The site on the sulfur carrier protein ThiS from Eubacteriales poses a problem of mixed chemistry. Lysines, an aspartate and a tyrosine lie along its strands, next to a loop bearing asparagines, an arginine and a proline. An antibody Fv covering this surface has to repay polar groups for the water they lose while also fitting against rings and aliphatic stems.

Target sequence: MVLNNRPYPDWHEGLTIRGVMEHMKFTWPKLVVKVNGQLVWPEDYDKVTLEEADDLKIYHLLGGG

Starting Fv: VH: QVQLVQSGAEVKKPGASVKVSCKASGYTFTDYNINWVRQAPRQGLEWMGMIITDSGNTRYAQKFKDRVTMTRDTSTSTVYMELSSLRSEDTAVYYCARLLEFTEGNFKNYWGQGTLVTVSS VL: DIVMTQTPLSLSVTPGQPASISCRSSESLVDATGVADLYWYLHKPGQPPQLLIYLNKNLASGVPDRFSGSGSGTDFTLKISRVEAEDVGVYYCMQELTDLKTFGGGTKVEIK

Predicted complex (target, then binder):
């Protein structure tokens, strides 16, 4: 799995987007999350499971944006 | 300090193959993907593909998928790009790069020095 | 693969005058939040490409505020409010909607 253009070696069956955020300690107040180019809303972070081949992007929006 | 040091210039004939190396230093090799980008004379940048250095898995641009092979050797922290069935249009400078790595609110990019490959009869 | 089309091919600008570069993608790069996976680079001879603008609208670190990005959907613009001698080079848009990347054809900016 790729996270923010970097290898993510701790992928496992059943891993969720929330699980990645907790592992990486992402605490940013405003995030954009995309799986294979598709936007995922915060209500689904605990529901969407990730595949080993997925491209995951988690970006924080910097102020004024 | 992050460095990507590429192998030297090559001259090839049409139909041959070329293998360019990219040795990484100053960071944990398997923590970052390596991309290959080329630039032909008087032309723009062209992304060829990338390798996920920890698994060895690859992603190729459609244009190159039948002719390019990217590999890595974790013991030497080195990535290789092999392009087969060379044509004169493949004459270019080939770059390895770490691209668009998002960390601490910033995007990081690091480029090798480039490798000139000349394909001529 | 997503195709990126840049115009113009080259631009000759009087120092202190504005410049504008267009980039069009074959598919929408903008999500429902309004964020676009579009990036602008400047490539000067003898130097690696330098990131100028990320996610269409955000200045990369150290990039002066005379640079700005705009656009939505498939049409994007890089503007330089006042061109300086240090701005000479070839400008590229690049898409990264997934982990596949595509550069535009480039726009050469010269001082007149």
């Amino acid at each position: 799995m790729v996270l923010n253009n970097r290898p993510y070696p701790d992928w496992h069956e059943g891993l969720t987007i929330r699980g990645v955020m907790e592992h990486m300690k992402f605490t940013w107040p405003k995030l954009v999350v995309k799986v294979n180019g598709q936007l995922v809303w915060p209500e689904d972070y605990d529901k969407v499971t990730l595949e080993e081949a997925d491209d995951l992007k988690i970006y924080h929006l910097l102020g004024g944006g | 300090q992050v460095q990507l040091v590429q192998s030297g210039a090559e001259v090839k004939k049409p139909g041959a193959s070329v293998k360019v190396s990219c040795k990484a230093s100053g960071y944990t090799f398997t923590d970052y993907n390596i991309n290959w980008v080329r630039q032909a004379p008087r032309q723009g940048l062209e992304w060829m593909g990338m390798i996920i250095t920890d698994s060895g898995n690859t992603r190729y641009a459609q244009k190159f998928k039948d002719r390019v092979t990217m590999t890595r050797d974790t013991s030497t922290s080195t990535v290789y790009m092999e392009l087969s069935s060379l044509r004169s249009e493949d004459t270019a400078v080939y770059y390895c790069a770490r691209l668009l790595e998002f960390t601490e609110g910033n995007f990081k990019n690091y480029w090798g020095q480039g490798t000139l490959v000349t394909v001529s009869s | 693969d997503i195709v990126m089309t840049q115009t113009p091919l080259s631009l000759s600008v009087t120092p202190g005058q504005p410049a504008s570069i267009s980039c069009r993608s074959s598919e929408s790069l903008v999500d429902a939040t309004g964020v676009a996976d579009l990036y602008w680079y400047l490539h000067k001879p003898g130097q690696p490409p330098q990131l100028l603008i990320y996610l269409n609208k955000n200045l990369a670190s150290g990039v002066p505020d005379r640079f700005s990005g705009s656009g939505s959907g498939t049409d994007f613009t890089l503007k330089i409010s006042r061109v300086e001698a240090e701005d000479v080079g070839v400008y590229y848009c690049m898409q990264e909607l997934t982990d596949l990347k595509t550069f535009g054809g480039g726009t050469k900016v010269e001082i007149k």

All structures and binding effects described here came from computation, and none was measured. Binder residues are labelled VH or VL and numbered sequentially along each chain. The baseline is the best design at the time of each trial, beginning with the starting Fv.

## Trial 1: VH N33Y and E104Q

With VH N33Y and E104Q introduced, the predicted affinity fell sharply. In CDR-H1, VH N33 had hydrogen-bonded to the backbone of target N5 and rested against target P7, whereas VH E104 in CDR-H3 had no lasting contact. The variant could not be placed reliably on the target. That made VH position 33 the likelier cause, although the two substitutions were not separated.

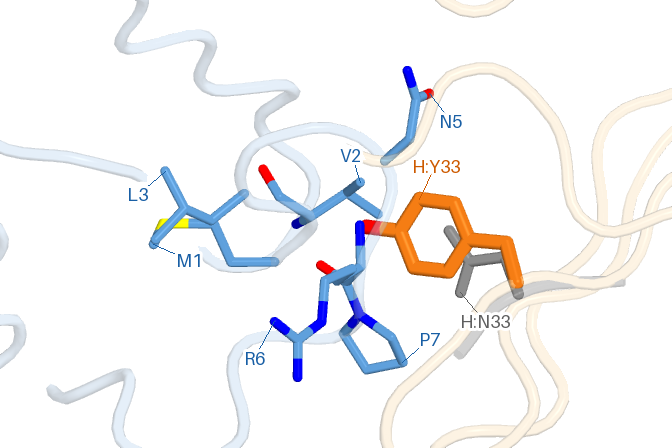
VH N33Y laid onto the earlier pose near target N5, R6 and P7, with the old side chain gray, the new one orange and target residues blue. Each close-up shows one of several predicted models, with close polar atoms joined by dashes; a bond that most other predictions lack is treated as absent in the text.

## Trial 2: VH N33W

For the binder carrying VH N33W, the modelled association was strongly disfavored relative to the baseline. No dependable binding geometry emerged, and this time a single substitution was responsible. An indole probably could not occupy the place of a small amide or reproduce its bond to the target N5 backbone.

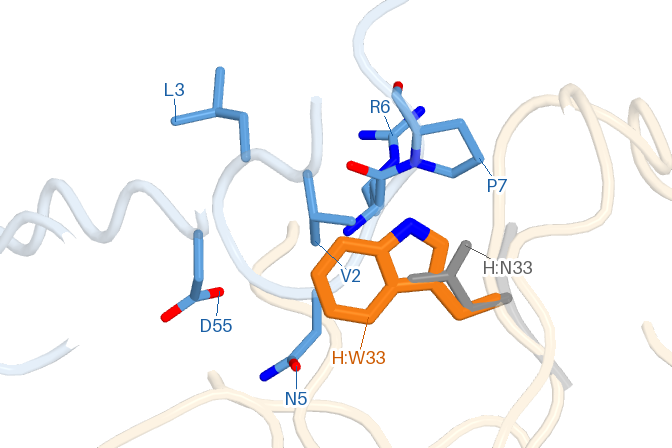
VH N33W superimposed on the earlier pose, with target V2, N5, R6 and P7.

## Trial 3: VH Y32V and N33D

The VH Y32V and N33D variant's affinity was predicted to sink below the baseline. Valine removed the ring that had lain against target R6. Aspartate kept the size of VH N33 but exchanged its hydrogen-bond donor for a negative charge, a plausible mismatch with the target backbone. Without a trustworthy model of the complex, the loss could not be assigned to either change.

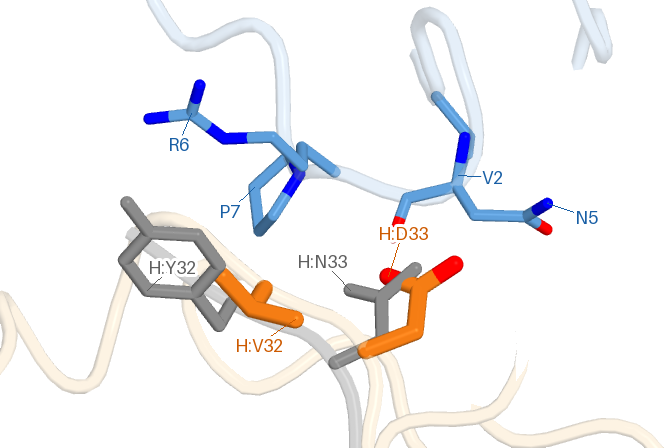
VH N33D and Y32V laid onto the earlier pose beside target V2, N5, R6 and P7.

## Trial 4: VL D99S

Given VL D99S, binding was expected to improve. This CDR-L3 aspartate had sat against target D55, bringing two negative charges together. Serine instead hydrogen-bonded to D55 through both its side chain and its backbone, and VH R59 gained a salt bridge to the same residue. Relief of the repulsion probably outweighed the loss of two contacts with target K57, from VL E96 and T98. The variant became the baseline.

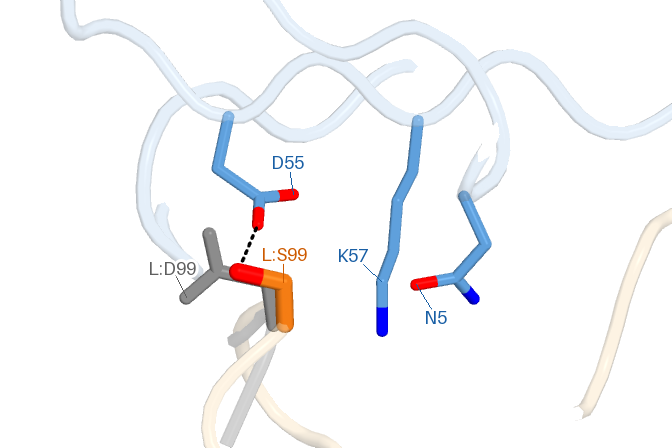
VL D99S with target N5, D55 and K57.

## Trial 5: VH T30Q and Y32R

With VH T30Q and Y32R introduced, the computed affinity held steady. VH position 30 only grazed target P7 with either side chain. VH R32 kept the packing against target R6 despite their like charges, and VH T103 gained a hydrogen bond to R6, perhaps offsetting the repulsion. An aromatic ring thus seemed dispensable here, but neither substitution was kept.

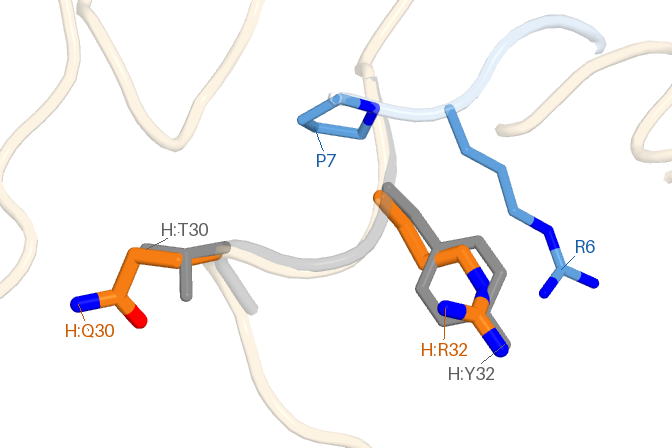
VH Y32R and T30Q beside target R6 and P7.

## Trial 6: VH N33I and VL S99F

For the binder carrying VH N33I and VL S99F, association was predicted to be far less favorable than for the baseline. Both substitutions put hydrocarbon where a polar side chain had been bonding, to the target N5 backbone and to target D55 respectively. No reliable complex resulted. Either change could have left a polar target group without a partner.

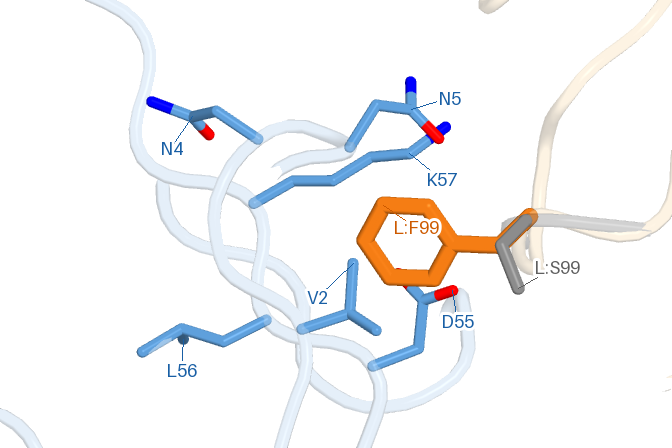
VL S99F superimposed on the earlier pose near target N5, D55 and K57.

## Trial 7: VH T30D and D54Y

The VH T30D and D54Y variant's predicted affinity stayed about level with the baseline, which was retained. VH position 30 remained at the fringe of target P7. In CDR-H2, tyrosine preserved the aspartate's contact with P7 and reached target P9 as well. Aromatic rings often sit well on proline, but the wider contact brought no net benefit in this pair.

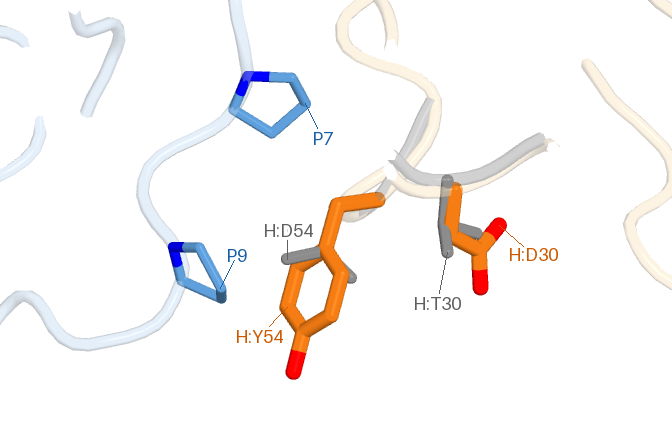
VH D54Y and T30D with target P7 and P9.

## Trial 8: VL K101V

Given VL K101V, diminished binding was expected. This CDR-L3 lysine had only brushed target N5, and valine made no persistent contact, so direct interactions explained little. Nearby, however, target D55 lost its salt bridge with VH R59 and a hydrogen bond from VL S99, and now lay close to the acidic VL E96. The lysine may have helped to balance charge or organize the loop in this region.

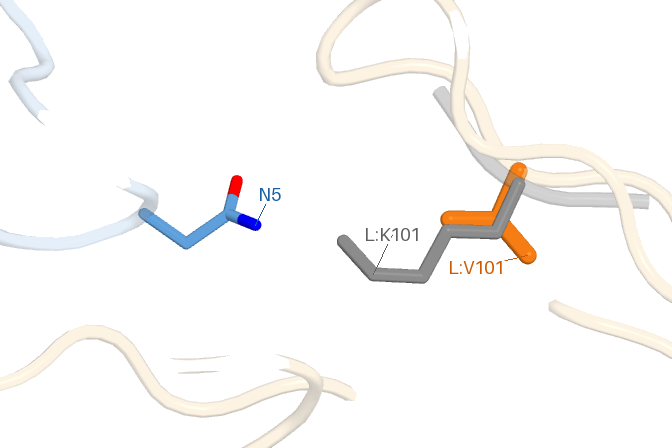
VL K101V beside target N5.

## Trial 9: VH L99D

With VH L99D introduced, the modelled affinity dropped steeply. The leucine, at the start of CDR-H3, had made only marginal contact with target N5, yet the variant had no well-defined bound position. Lost contacts could hardly account for so much. Possibly the leucine supported the loop from within, where a carboxylate would be costly to bury.

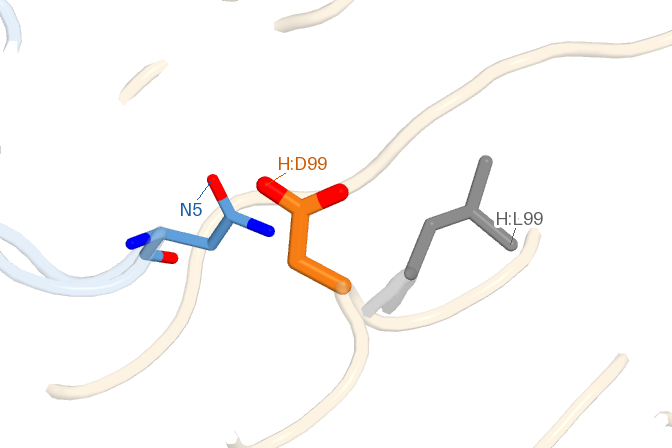
VH L99D beside target N5.

## Trial 10: VH F102Y and VL E96D

For the binder carrying VH F102Y and VL E96D, the computed association was strongly favored over the baseline. In CDR-H3, tyrosine kept the phenylalanine's packing on target N4 and Y59 and added a hydrogen bond to the backbone of target H60. In CDR-L3, aspartate made the same contacts as glutamate had: a hydrogen bond to target N5, and a backbone hydrogen bond and salt bridge to target K57.

Elsewhere, VH E101 met target R6, the VL V35 backbone bonded to target K34, and VL S99 bonded to target N5. Target D55 lost its links to VH R59 and the VL S99 backbone. The new hydroxyl offered the most visible explanation, but a shorter, less flexible acid may also have seated CDR-L3 better. Both substitutions entered the baseline, their shares unresolved.

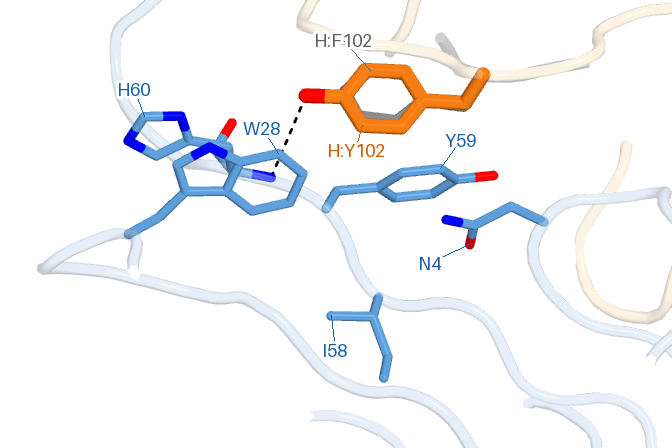
VH F102Y among target N4, W28, Y59 and H60.

## Trial 11: VH Y102F and VL L97W

The VH Y102F and VL L97W variant's predicted affinity sank far below the baseline. Phenylalanine still packed on target N4, Y59 and H60 but lacked the bond to the H60 backbone. In CDR-L3, tryptophan lay on target G37 as leucine had, while VL contacts with target K34, N36 and N5 disappeared. The result fitted a role for the tyrosine hydroxyl, although the bulky indole could equally have disturbed the VL loops.

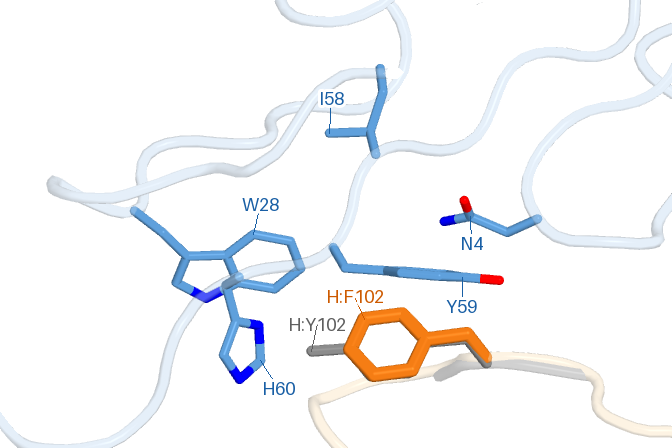
VH Y102F with target N4, W28, Y59 and H60.

## Trial 12: VL T98Y and S99D

Given VL T98Y and S99D, much weaker binding was expected. Tyrosine kept the threonine's contact with target N36 and extended it to target G37. Aspartate gave up the serine's hydrogen bonds to target N5, D55 and K57, and scarcely reached D55. Trial 4 pointed to the returning acid as the likely liability, though a cost from the tyrosine could not be excluded.

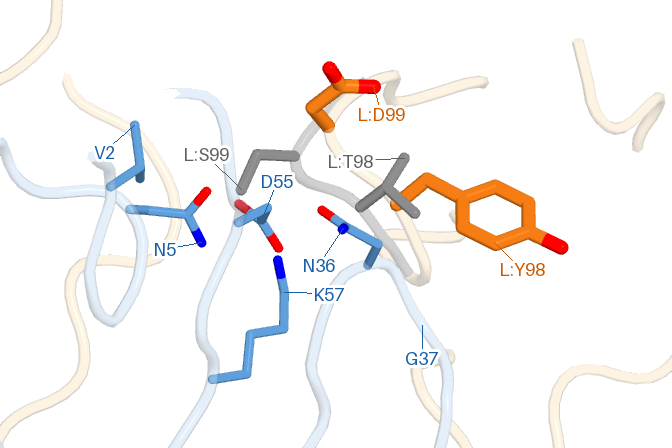
VL T98Y and S99D near target N5, N36, G37, D55 and K57.

## Trial 13: VL T98Q and S99G

With VL T98Q and S99G introduced, the predicted affinity was essentially unchanged, and the baseline stood. Glutamine still lay against target N36. Glycine lost the serine's hydrogen bonds, but VH R59 formed a salt bridge with target D55 and bonded to the backbone of target D54. VH Y102 gained a backbone bond with target N4, while VH D31 lost one to target R6.

The serine's bonds therefore appeared replaceable. Keeping VL position 99 small and uncharged may have mattered more than the hydroxyl itself.

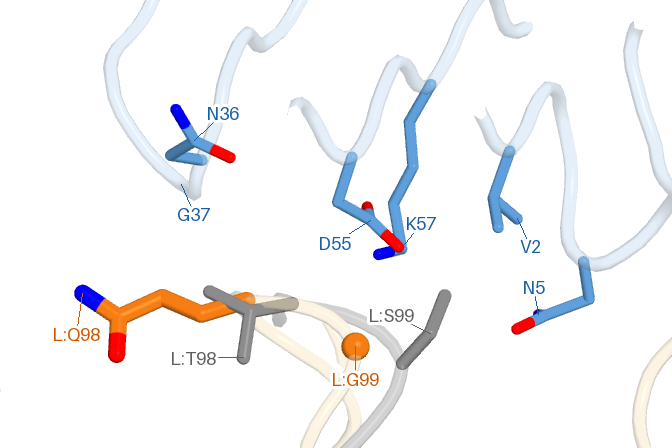
VL T98Q and S99G near target N5, N36, D55 and K57.

## Trial 14: VL D96Q

For the binder carrying VL D96Q, the modelled association was heavily disfavored relative to the baseline. The aspartate had engaged both target N5 and K57, and with glutamine no convincing complex was obtained. Glutamate, of nearly the same size as glutamine, had supported those contacts earlier. Loss of the negative charge facing K57 was thus a better explanation than length alone.

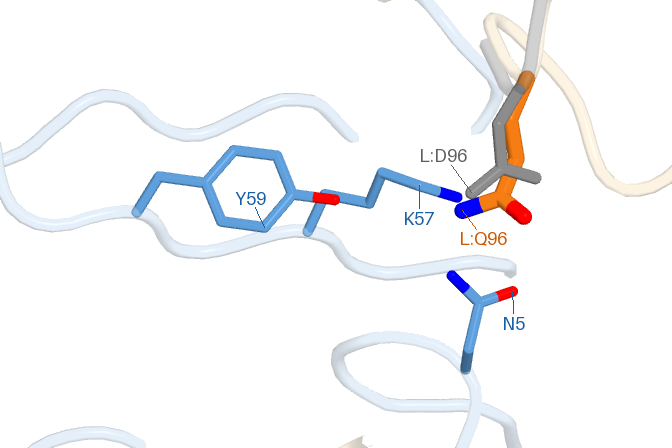
VL D96Q laid onto the earlier pose beside target N5, K57 and Y59.

## Trial 15: VL Y39M and L59V

The VL Y39M and L59V variant's computed affinity remained close to the baseline. Methionine gave up a glancing contact between CDR-L1 and target Y59, and VL position 59 in CDR-L2 had no stable contact before or after. Target K57 traded a hydrogen bond with VL S99 for one with the VL L97 backbone. Both substitutions looked peripheral to the interface, and neither was carried forward.

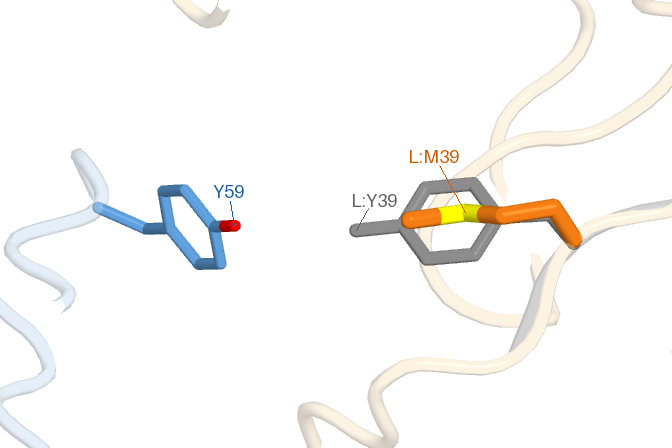
VL Y39M beside target Y59.

## Trial 16: VH N33Y and VL A36D

Given VH N33Y and VL A36D, binding was expected to be greatly diminished. The tyrosine spread across target V2, N5, R6 and P7 and hydrogen-bonded to N5, but the asparagine's bond to the N5 backbone was gone, as was the packing of VH D54 on P7. In CDR-L1, aspartate lost the alanine's faint contact with target K34. VL A36D may have contributed, but the earlier trials at VH position 33 suggested that broader contact could not replace the asparagine's particular fit.

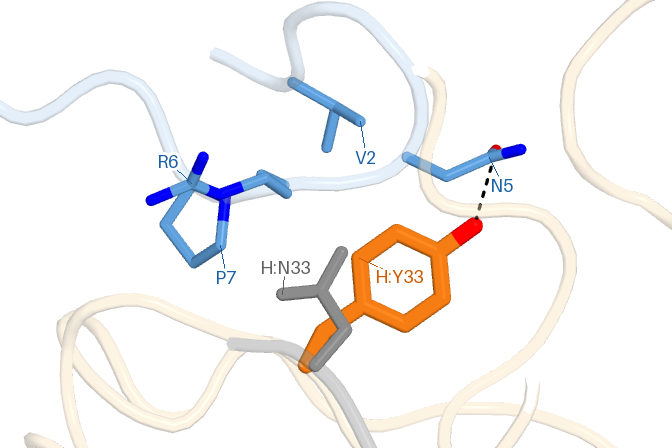
VH N33Y against target V2, N5, R6 and P7.

## The final design and its interface

The best design was the variant from trial 10, which carried VH F102Y, VL E96D and VL D99S. It was predicted to bind far better than the starting Fv, with moderate confidence in the modelled interface.

Final Fv: VH: QVQLVQSGAEVKKPGASVKVSCKASGYTFTDYNINWVRQAPRQGLEWMGMIITDSGNTRYAQKFKDRVTMTRDTSTSTVYMELSSLRSEDTAVYYCARLLEYTEGNFKNYWGQGTLVTVSS VL: DIVMTQTPLSLSVTPGQPASISCRSSESLVDATGVADLYWYLHKPGQPPQLLIYLNKNLASGVPDRFSGSGSGTDFTLKISRVEAEDVGVYYCMQDLTSLKTFGGGTKVEIK

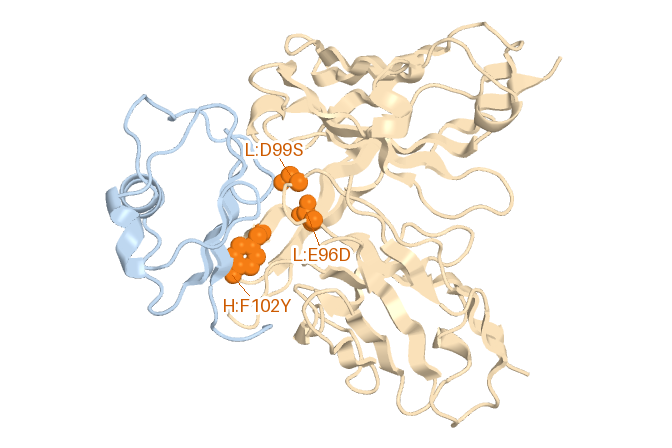
The whole final complex, with the target pale blue, the binder pale orange, and VH Y102, VL D96 and VL S99 as orange spheres.

The predictions favored a binder that surrounded target N5 with polar partners: VH N33, the VH L100 backbone, and VL D96, S99 and K101 all bonded to it in the final model. They preferred asparagine at VH 33, an acid facing target K57 at VL 96, and a small neutral residue beside target D55 at VL 99. Tyrosine at VH 102, packed on target N4 and Y59 and bonded to the H60 backbone, did best in combination with aspartate at VL 96. Leucine at VH 99 and lysine at VL 101 were worth keeping, although their contacts looked minor when they were tested. CDR-L1 also held target K34, partly through a salt bridge from VL D37 that was never varied.

The predictions argued against an acid at position 99 of either chain, against neutralizing VL 96, and against bulky or hydrophobic replacements for VH N33. They left more freedom at VH 30, 32 and 54 and at VL 39, 59 and 98, where certain paired substitutions were tolerated without any expected gain in binding.